# Fitting a nanobody to glycoprotein FP21

The site on glycoprotein FP21 from Reticulomyxa filosa poses a problem of mixed chemistry. Its helices expose nonpolar side chains with lysines among them, so a binder must cover oily surface while accommodating positive charge. Our binder is a 118-residue nanobody.

Target sequence: MLIVTDPSTTEIPVKKVKGDILALIVDYLKHHDGKVPAEIAKPIRSVKMEKIVEDKWDADFINNMSKKVIFQVILGANYMDVPSLLHLGCAKIATLIKGKSPDEIKQILSDDSDKVETKTDA

Starting nanobody: QVQLVQSGGGLVQAGGSLRLSCAASVRISSFLLTGWYRQAPGKQRELVADIMFIVPLDYADSGKGRFTISRDNAKNTVYLQMNRLKPEDTAVYYCHAIIDWETGEYAWGQGTQVTVSS

In silico complex, binder last:
Amino acid sequence: MLIVTDPSTTEIPVKKVKGDILALIVDYLKHHDGKVPAEIAKPIRSVKMEKIVEDKWDADFINNMSKKVIFQVILGANYMDVPSLLHLGCAKIATLIKGKSPDEIKQILSDDSDKVETKTDA
Amino acid sequence: QVQLVQSGGGLVQAGGSLRLSCAASVRISSFLLTGWYRQAPGKQRELVADIMFIVPLDYADSGKGRFTISRDNAKNTVYLQMNRLKPEDTAVYYCHAIIDWETGEYAWGQGTQVTVSS
Repeated sequence: MLIVTDPSTTEIPVKKVKGDILALIVDYLKHHDGKVPAEIAKPIRSVKMEKIVEDKWDADFINNMSKKVIFQVILGANYMDVPSLLHLGCAKIATLIKGKSPDEIKQILSDDSDKVETKTDA
Repeated sequence: QVQLVQSGGGLVQAGGSLRLSCAASVRISSFLLTGWYRQAPGKQRELVADIMFIVPLDYADSGKGRFTISRDNAKNTVYLQMNRLKPEDTAVYYCHAIIDWETGEYAWGQGTQVTVSS
């Protein structure tokens, strides 16, 4: 008997939700336990997640992720239809690029370095 | 290879509205961060608004309260709705997008003229 793989996605090179990213999304869902967190105000007016979200856990959760992980969580949250997590991830990216030129944004987002650049230097 | 195709500019009287569109020439799954920029004659190109996926991030003060950035995921198209246009909004408008976040590949749209007459 030939094993048929899960047909939930096509064979295109789409960023699937990998096990460690899925675990993060599940952790988020468990923390909120089916409740919808407060909407994040738009436009994003701070570079500090703690000032953007009401739930400190959400700020800590997203602040502990590298840029690569954040992008994968954004894509995974969209795929799994978790809008509040999608918005949380997008807000974090907004804090990283606020006030930056297109060239600076390119550098910030393309940098594979997992540097802790969320420190409070101005 | 991948190009951003813009539409929706033109000539409009002051107080009028225009909707600019920006779409990739091919469908790409990483079309996440898009910004609208404008450049008036003799001025530097400036950010008007940007959006991450469906989440608007920032608006320039010059268009605050009049401009709205949005994304239609089904059409993979980003829009800039410009209301209550003023002559000082006259410029060439460009969309800019990160088209591959893993490699940092980006693209500019071809530009569209917006002319607001008094």

Residues are numbered sequentially along each chain, not by an antibody scheme. All structures and binding changes here are computed, not measured in the lab.

At the outset, the binder's CDR2 loop lies across target residues including Leu86, Cys90 and Ala94, while CDR3 reaches Phe71, Pro102 and Lys106. Each candidate adds one mutation to the template, meaning the best design so far.

## Glycine 104 to proline

With glycine 104 to proline in place, predicted binding is about the same as for the template. This CDR3 glycine only grazes the target's Lys106 and Ser110, and proline makes no lasting contact. The loop apparently tolerates a stiffer backbone here, but the mutation is not kept.

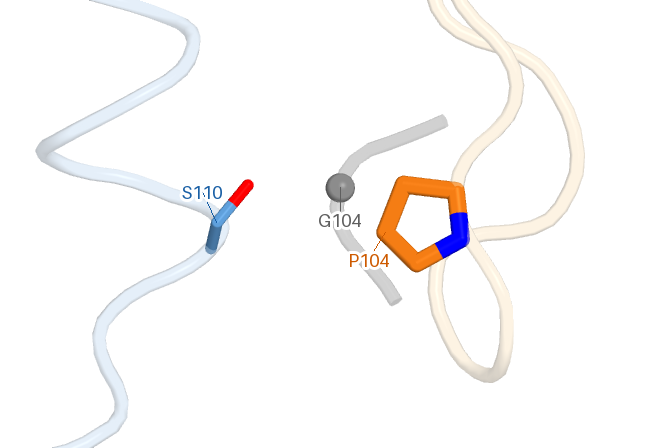
Glycine 104 to proline near target Ser110, with the old side chain in gray, the new in orange and target residues in blue. Only one of the repeated predictions is pictured each time, with dashes for its possible hydrogen bonds; the text counts only contacts that most of the models share.

## Leucine 57 to proline

Relative to the template, leucine 57 to proline greatly weakens the predicted association. In CDR2, Leu57 rests on the target's Ala94 and forms a backbone-to-backbone hydrogen bond with Ile44. The variant has no reliable docked position. Proline lacks an amide hydrogen and restricts the backbone, either of which could upset this loop.

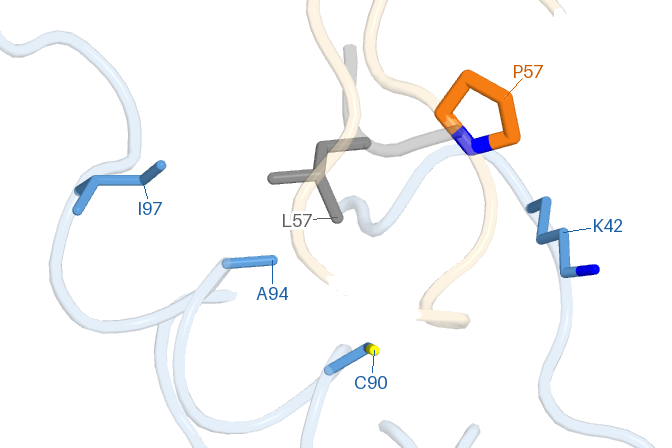
Leucine 57 to proline, overlaid on the template's pose, with target Lys42, Cys90, Ala94 and Ile97.

## Phenylalanine 53 to glycine

For phenylalanine 53 to glycine, the computed verdict is a loss. The CDR2 ring lies against the target's Asn78 and Leu86, whereas glycine merely brushes Cys90. The binder shifts, bringing its Ile98 onto target Leu109 but breaking the hydrogen bond from its Leu57 to Ile44. Lost bulk and a looser backbone may both contribute.

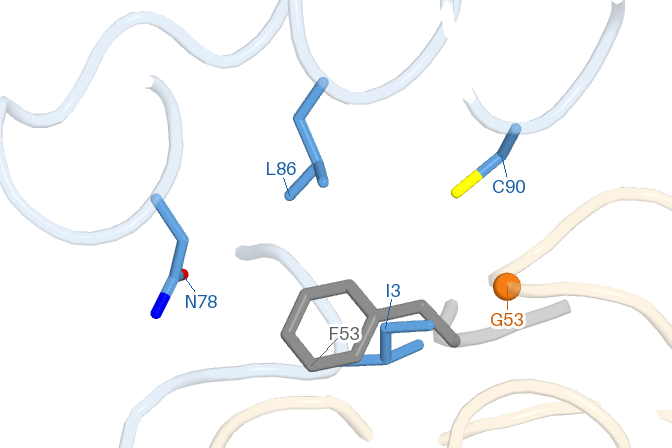
Phenylalanine 53 to glycine, with target Asn78, Leu86 and Cys90.

## Tryptophan 101 to phenylalanine

The tryptophan 101 to phenylalanine variant is predicted to bind about as well as the template. This CDR3 residue keeps the target's Phe71 and trades Lys68 for Leu109. Either aromatic ring seems adequate for this nonpolar patch, and tryptophan stays.

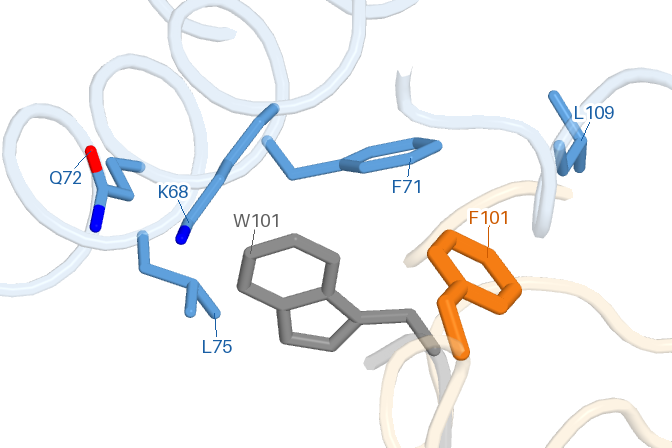
Tryptophan 101 to phenylalanine, with target Lys68, Phe71 and Leu109.

## Tyrosine 106 to phenylalanine

With tyrosine 106 to phenylalanine in place, modelled binding is stronger than for the template. In CDR3, tyrosine leans only on the target's Lys106, while phenylalanine also reaches Ile105 and Leu109. A hydroxyl is costly to bury without a partner, so removing it plausibly lets the ring settle against these nonpolar side chains. This candidate becomes the template.

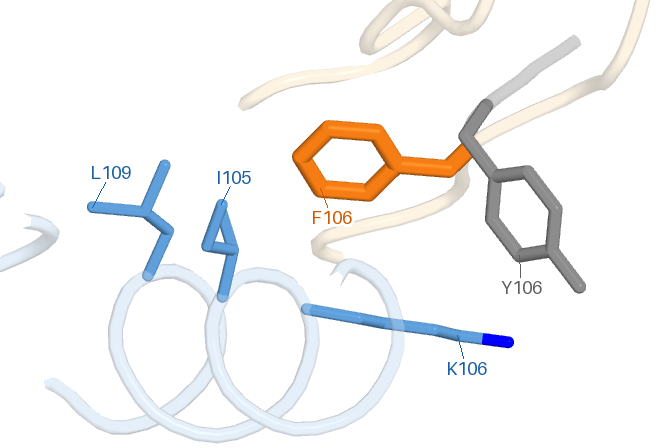
Tyrosine 106 to phenylalanine, with target Ile105, Lys106 and Leu109.

## Leucine 57 to proline, alongside Phe106

Relative to the new template, leucine 57 to proline again sharply weakens the predicted association, leaving no dependable pose. Here the binder's Leu57 touches target Cys90 and Ala94 without the hydrogen bond to Ile44. Losing that bond therefore seems an incomplete explanation, and a distorted CDR2 is more likely.

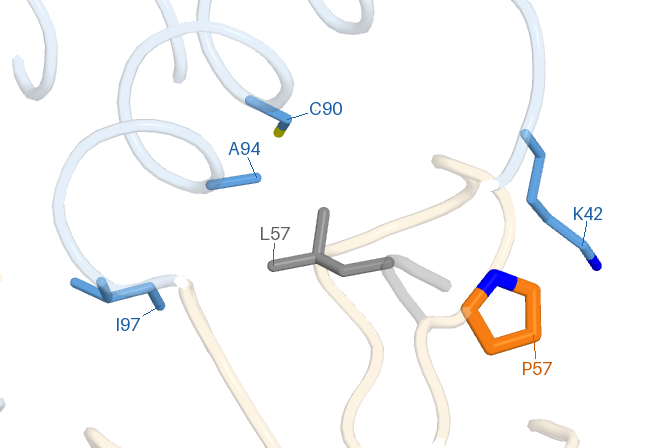
Leucine 57 to proline in the Phe106 background, with target Lys42, Cys90, Ala94 and Ile97.

## Phenylalanine 106 to leucine

The prediction for phenylalanine 106 to leucine is a loss. Leucine retains the target's Lys106 but gives up Ile105 and Leu109. Being nonpolar appears insufficient, since the smaller, branched side chain does not span what the flat ring covers.

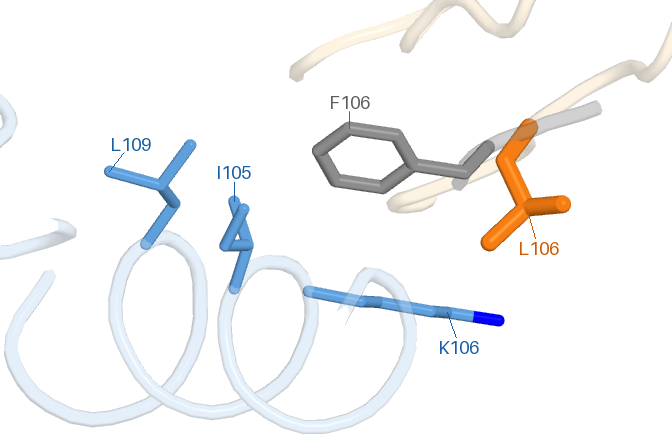
Phenylalanine 106 to leucine, with target Ile105, Lys106 and Leu109.

## Arginine 27 to valine

Set against the template, the arginine 27 to valine variant is an equivalent binder in the model. The CDR1 arginine only skims the target's Glu11, and valine has no persistent partner. Such a fleeting approach of opposite charges probably contributes little. The template is unchanged.

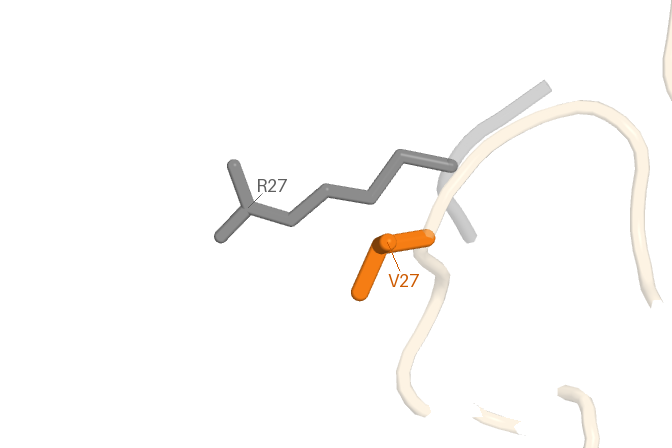
Arginine 27 to valine, with the earlier binder overlaid on the new pose and no target residue near enough to draw.

## Leucine 32 to glutamate

With leucine 32 to glutamate in place, expected binding stays about level with the template. In CDR1, leucine sits against the target's Phe71 and Leu75, and glutamate holds neither. The contacts do not explain why this costs so little, though the carboxylate may simply face water. Leucine is retained.

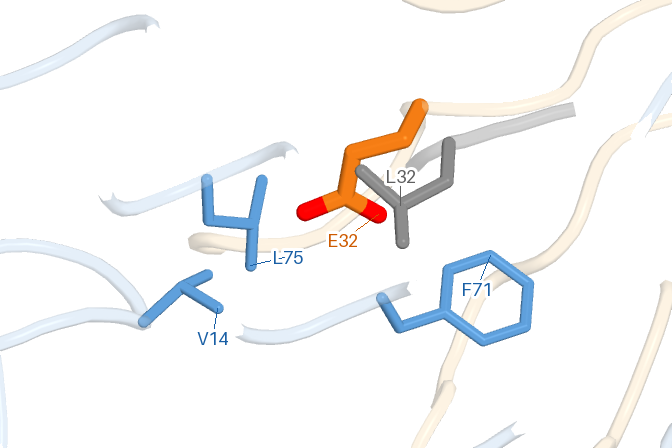
Leucine 32 to glutamate, with target Val14, Phe71 and Leu75.

## Histidine 96 to alanine

Relative to the template, histidine 96 to alanine weakens the computed association. At the base of CDR3, the histidine ring meets the target's Pro102, which alanine does not reach. The pose moves: the binder's Phe106 leaves target Lys106 for Pro102, and its Ile98 finds Leu109. Histidine may thus help hold CDR3 in register.

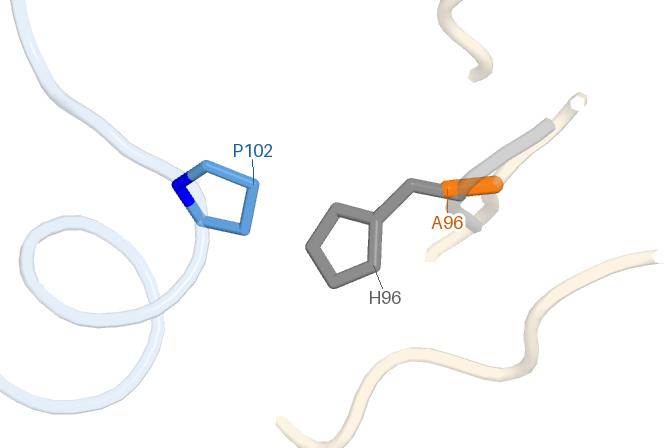
Histidine 96 to alanine, with target Pro102.

## Aspartate 50 to alanine

Aspartate 50 to alanine is predicted to be a loss. This CDR2 aspartate makes only glancing contact with the target's Ile97, and alanine makes no steady one. So small a difference does not account for the result, and aspartate may instead support the binder's own loop structure.

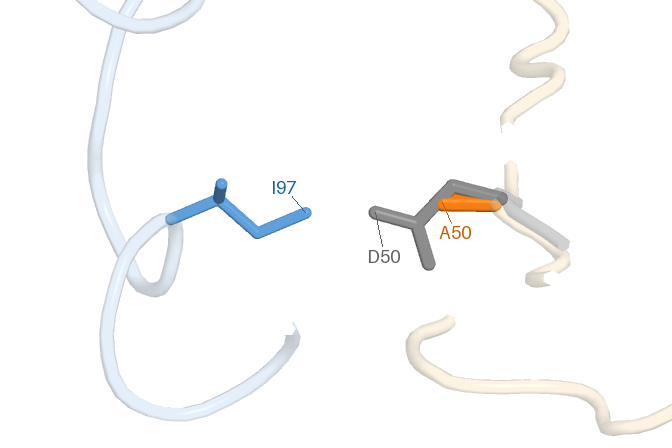
Aspartate 50 to alanine, with target Ile97.

## Proline 56 to aspartate

The proline 56 to aspartate variant is modelled as a much weaker binder than the template. The CDR2 proline hardly meets the target's Lys42. Although aspartate could in principle pair with a lysine, no trustworthy pose emerges. Proline's value may lie in shaping the loop between the binder's Val55 and Leu57, both of which touch the target.

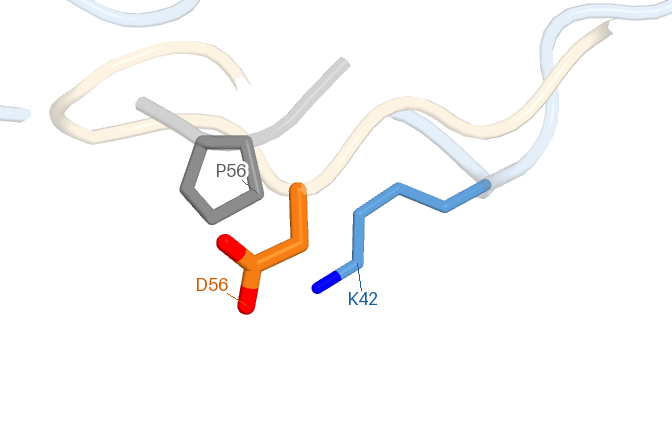
Proline 56 to aspartate, with target Lys42.

## Glycine 104 to glutamate

With glycine 104 to glutamate in place, predicted binding is weaker than for the template. Glutamate rests on the target's Ser110, which glycine only grazes, but the binder's Phe106 loses target Ile105. Since proline was tolerated earlier, glycine itself seems dispensable. More likely the long, charged side chain disturbs the packing of the nearby ring.

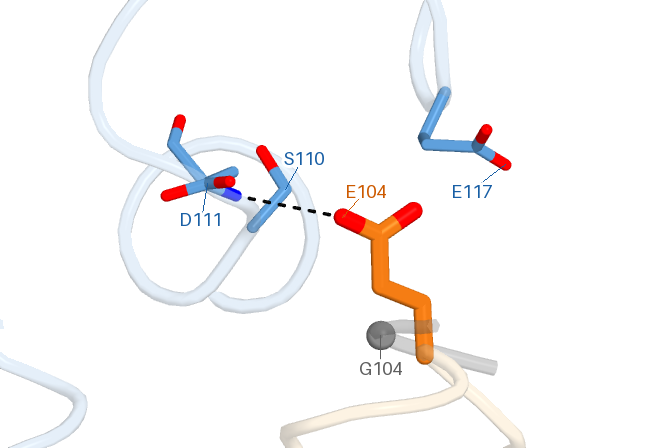
Glycine 104 to glutamate, with target Ser110, Asp111 and Glu117.

## Serine 29 to arginine

Relative to the template, serine 29 to arginine strengthens the predicted association. The CDR1 serine has no stable contact, and arginine just reaches the target's Phe71. A guanidinium group can interact favorably with an aromatic ring, but this touch is too faint to explain the gain. The candidate becomes the template, carrying both Arg29 and Phe106.

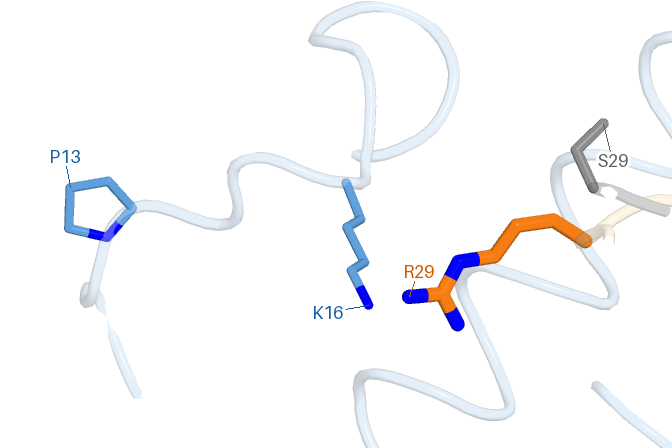
Serine 29 to arginine, with target Pro13 and Lys16.

## Phenylalanine 106 to glutamate

For phenylalanine 106 to glutamate, the computed verdict is a loss. Glutamate stays against the target's Lys106 and forms a salt bridge with it, but abandons Ile105 and Leu109 and lies near the like-charged target Asp103. The binder shifts and picks up contacts elsewhere, including the backbone hydrogen bond between its Leu57 and target Ile44. These gains apparently cannot repay the lost ring packing and probable repulsion.

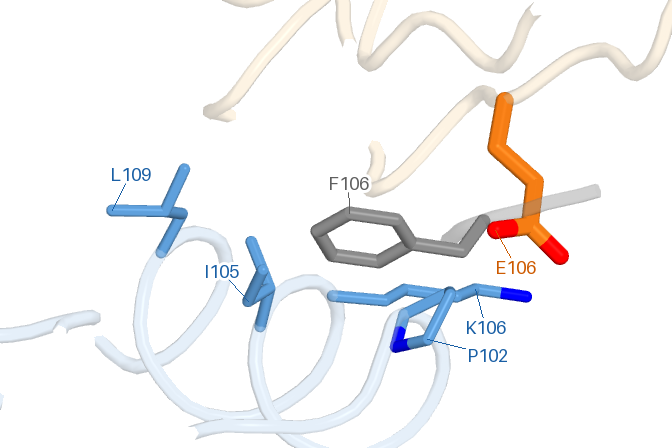
Phenylalanine 106 to glutamate, with target Pro102, Ile105, Lys106 and Leu109.

## Proline 56 to phenylalanine

Set against the template, the proline 56 to phenylalanine variant is expected to bind far more weakly. Proline's light touch on target Lys42 gives way to a complex with no convincing pose. An acid and an aromatic now give the same result, which suggests that proline's backbone constraint matters more than its contact.

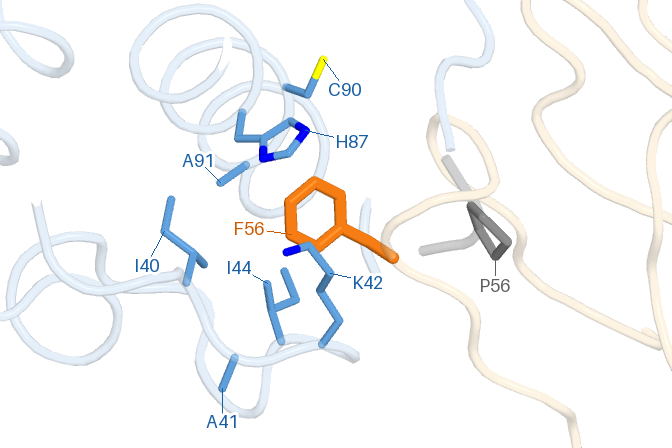
Proline 56 to phenylalanine, with target residues including Lys42, Ile44, His87 and Cys90.

## Phenylalanine 106 to methionine

With phenylalanine 106 to methionine in place, modelled binding is weaker than for the template. Like leucine, methionine keeps only the target's Lys106 and misses Ile105 and Leu109. A flexible nonpolar chain seems a poor substitute for a broad, rigid ring.

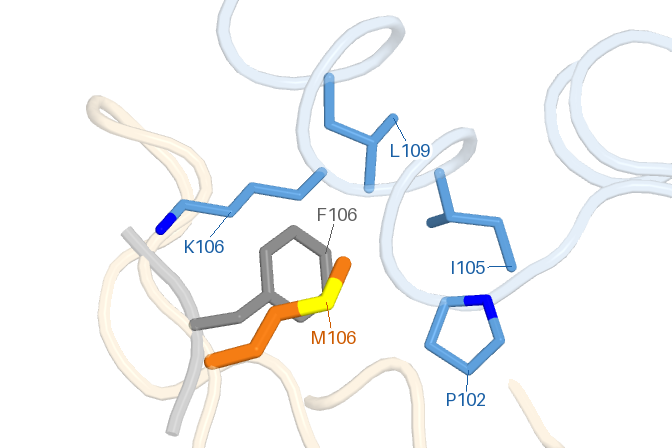
Phenylalanine 106 to methionine, with target Pro102, Ile105, Lys106 and Leu109.

## Leucine 57 to serine

Relative to the template, leucine 57 to serine weakens the predicted association. Leucine's packing on target Ala94 is replaced by a hydrogen bond to Lys98 involving the backbone. CDR2 slides, so that the binder's Ile54 moves from target Leu86 to His87, its Phe53 meets Cys90 and its Pro56 meets Lys42. The penalty is milder than with proline, consistent with serine losing a nonpolar anchor while leaving the backbone free to adjust.

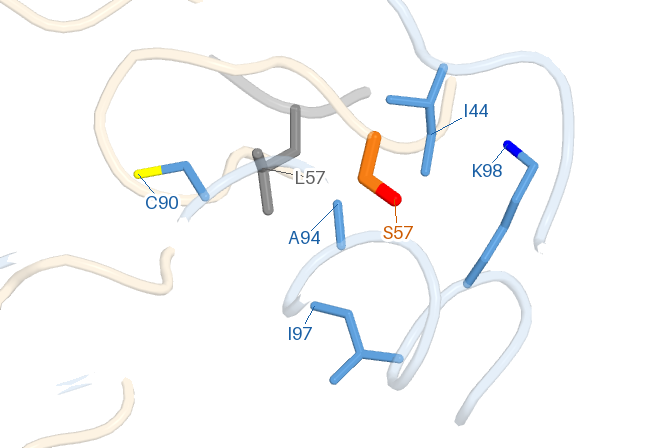
Leucine 57 to serine, with target Cys90, Ala94, Ile97 and Lys98.

## The resulting design

The best design overall carries tyrosine 106 to phenylalanine and serine 29 to arginine. It is predicted to bind far better than the starting nanobody, through a confidently modelled interface.

Final nanobody: QVQLVQSGGGLVQAGGSLRLSCAASVRIRSFLLTGWYRQAPGKQRELVADIMFIVPLDYADSGKGRFTISRDNAKNTVYLQMNRLKPEDTAVYYCHAIIDWETGEFAWGQGTQVTVSS

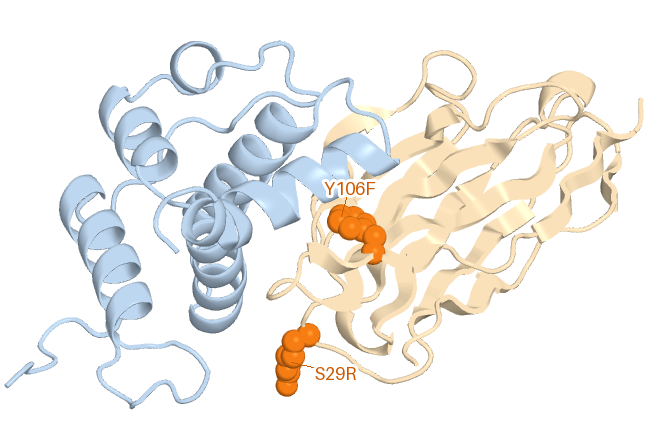
The whole final complex, with the target in pale blue, the binder in pale orange and the mutated side chains as orange spheres.

## What the target wants from a binder

The predictions favor nonpolar packing of the right shape. At binder position 106, phenylalanine covers target Ile105, Lys106 and Leu109 and outperforms tyrosine, leucine, methionine and glutamate. Position 101 accepts tryptophan or phenylalanine against target Phe71. The binder's His96 is worth keeping on target Pro102, which framework residues Tyr37 and Trp108 also contact, though those two are untested.

In CDR2, the predictions favor a bulky Phe53 against target Asn78, a nonpolar Leu57 on Ala94, and Pro56, probably for loop shape. They also prefer the binder's Asp50 and Arg29, for reasons the contacts leave unclear, while positions 27 and 32 tolerate the substitutions tried.

Above all, the models argue against removing proline from position 56 or introducing it at 57. They also disfavor trimming the rings at 53 and 96 and placing glutamate at 104 or 106, even where it gains a salt bridge.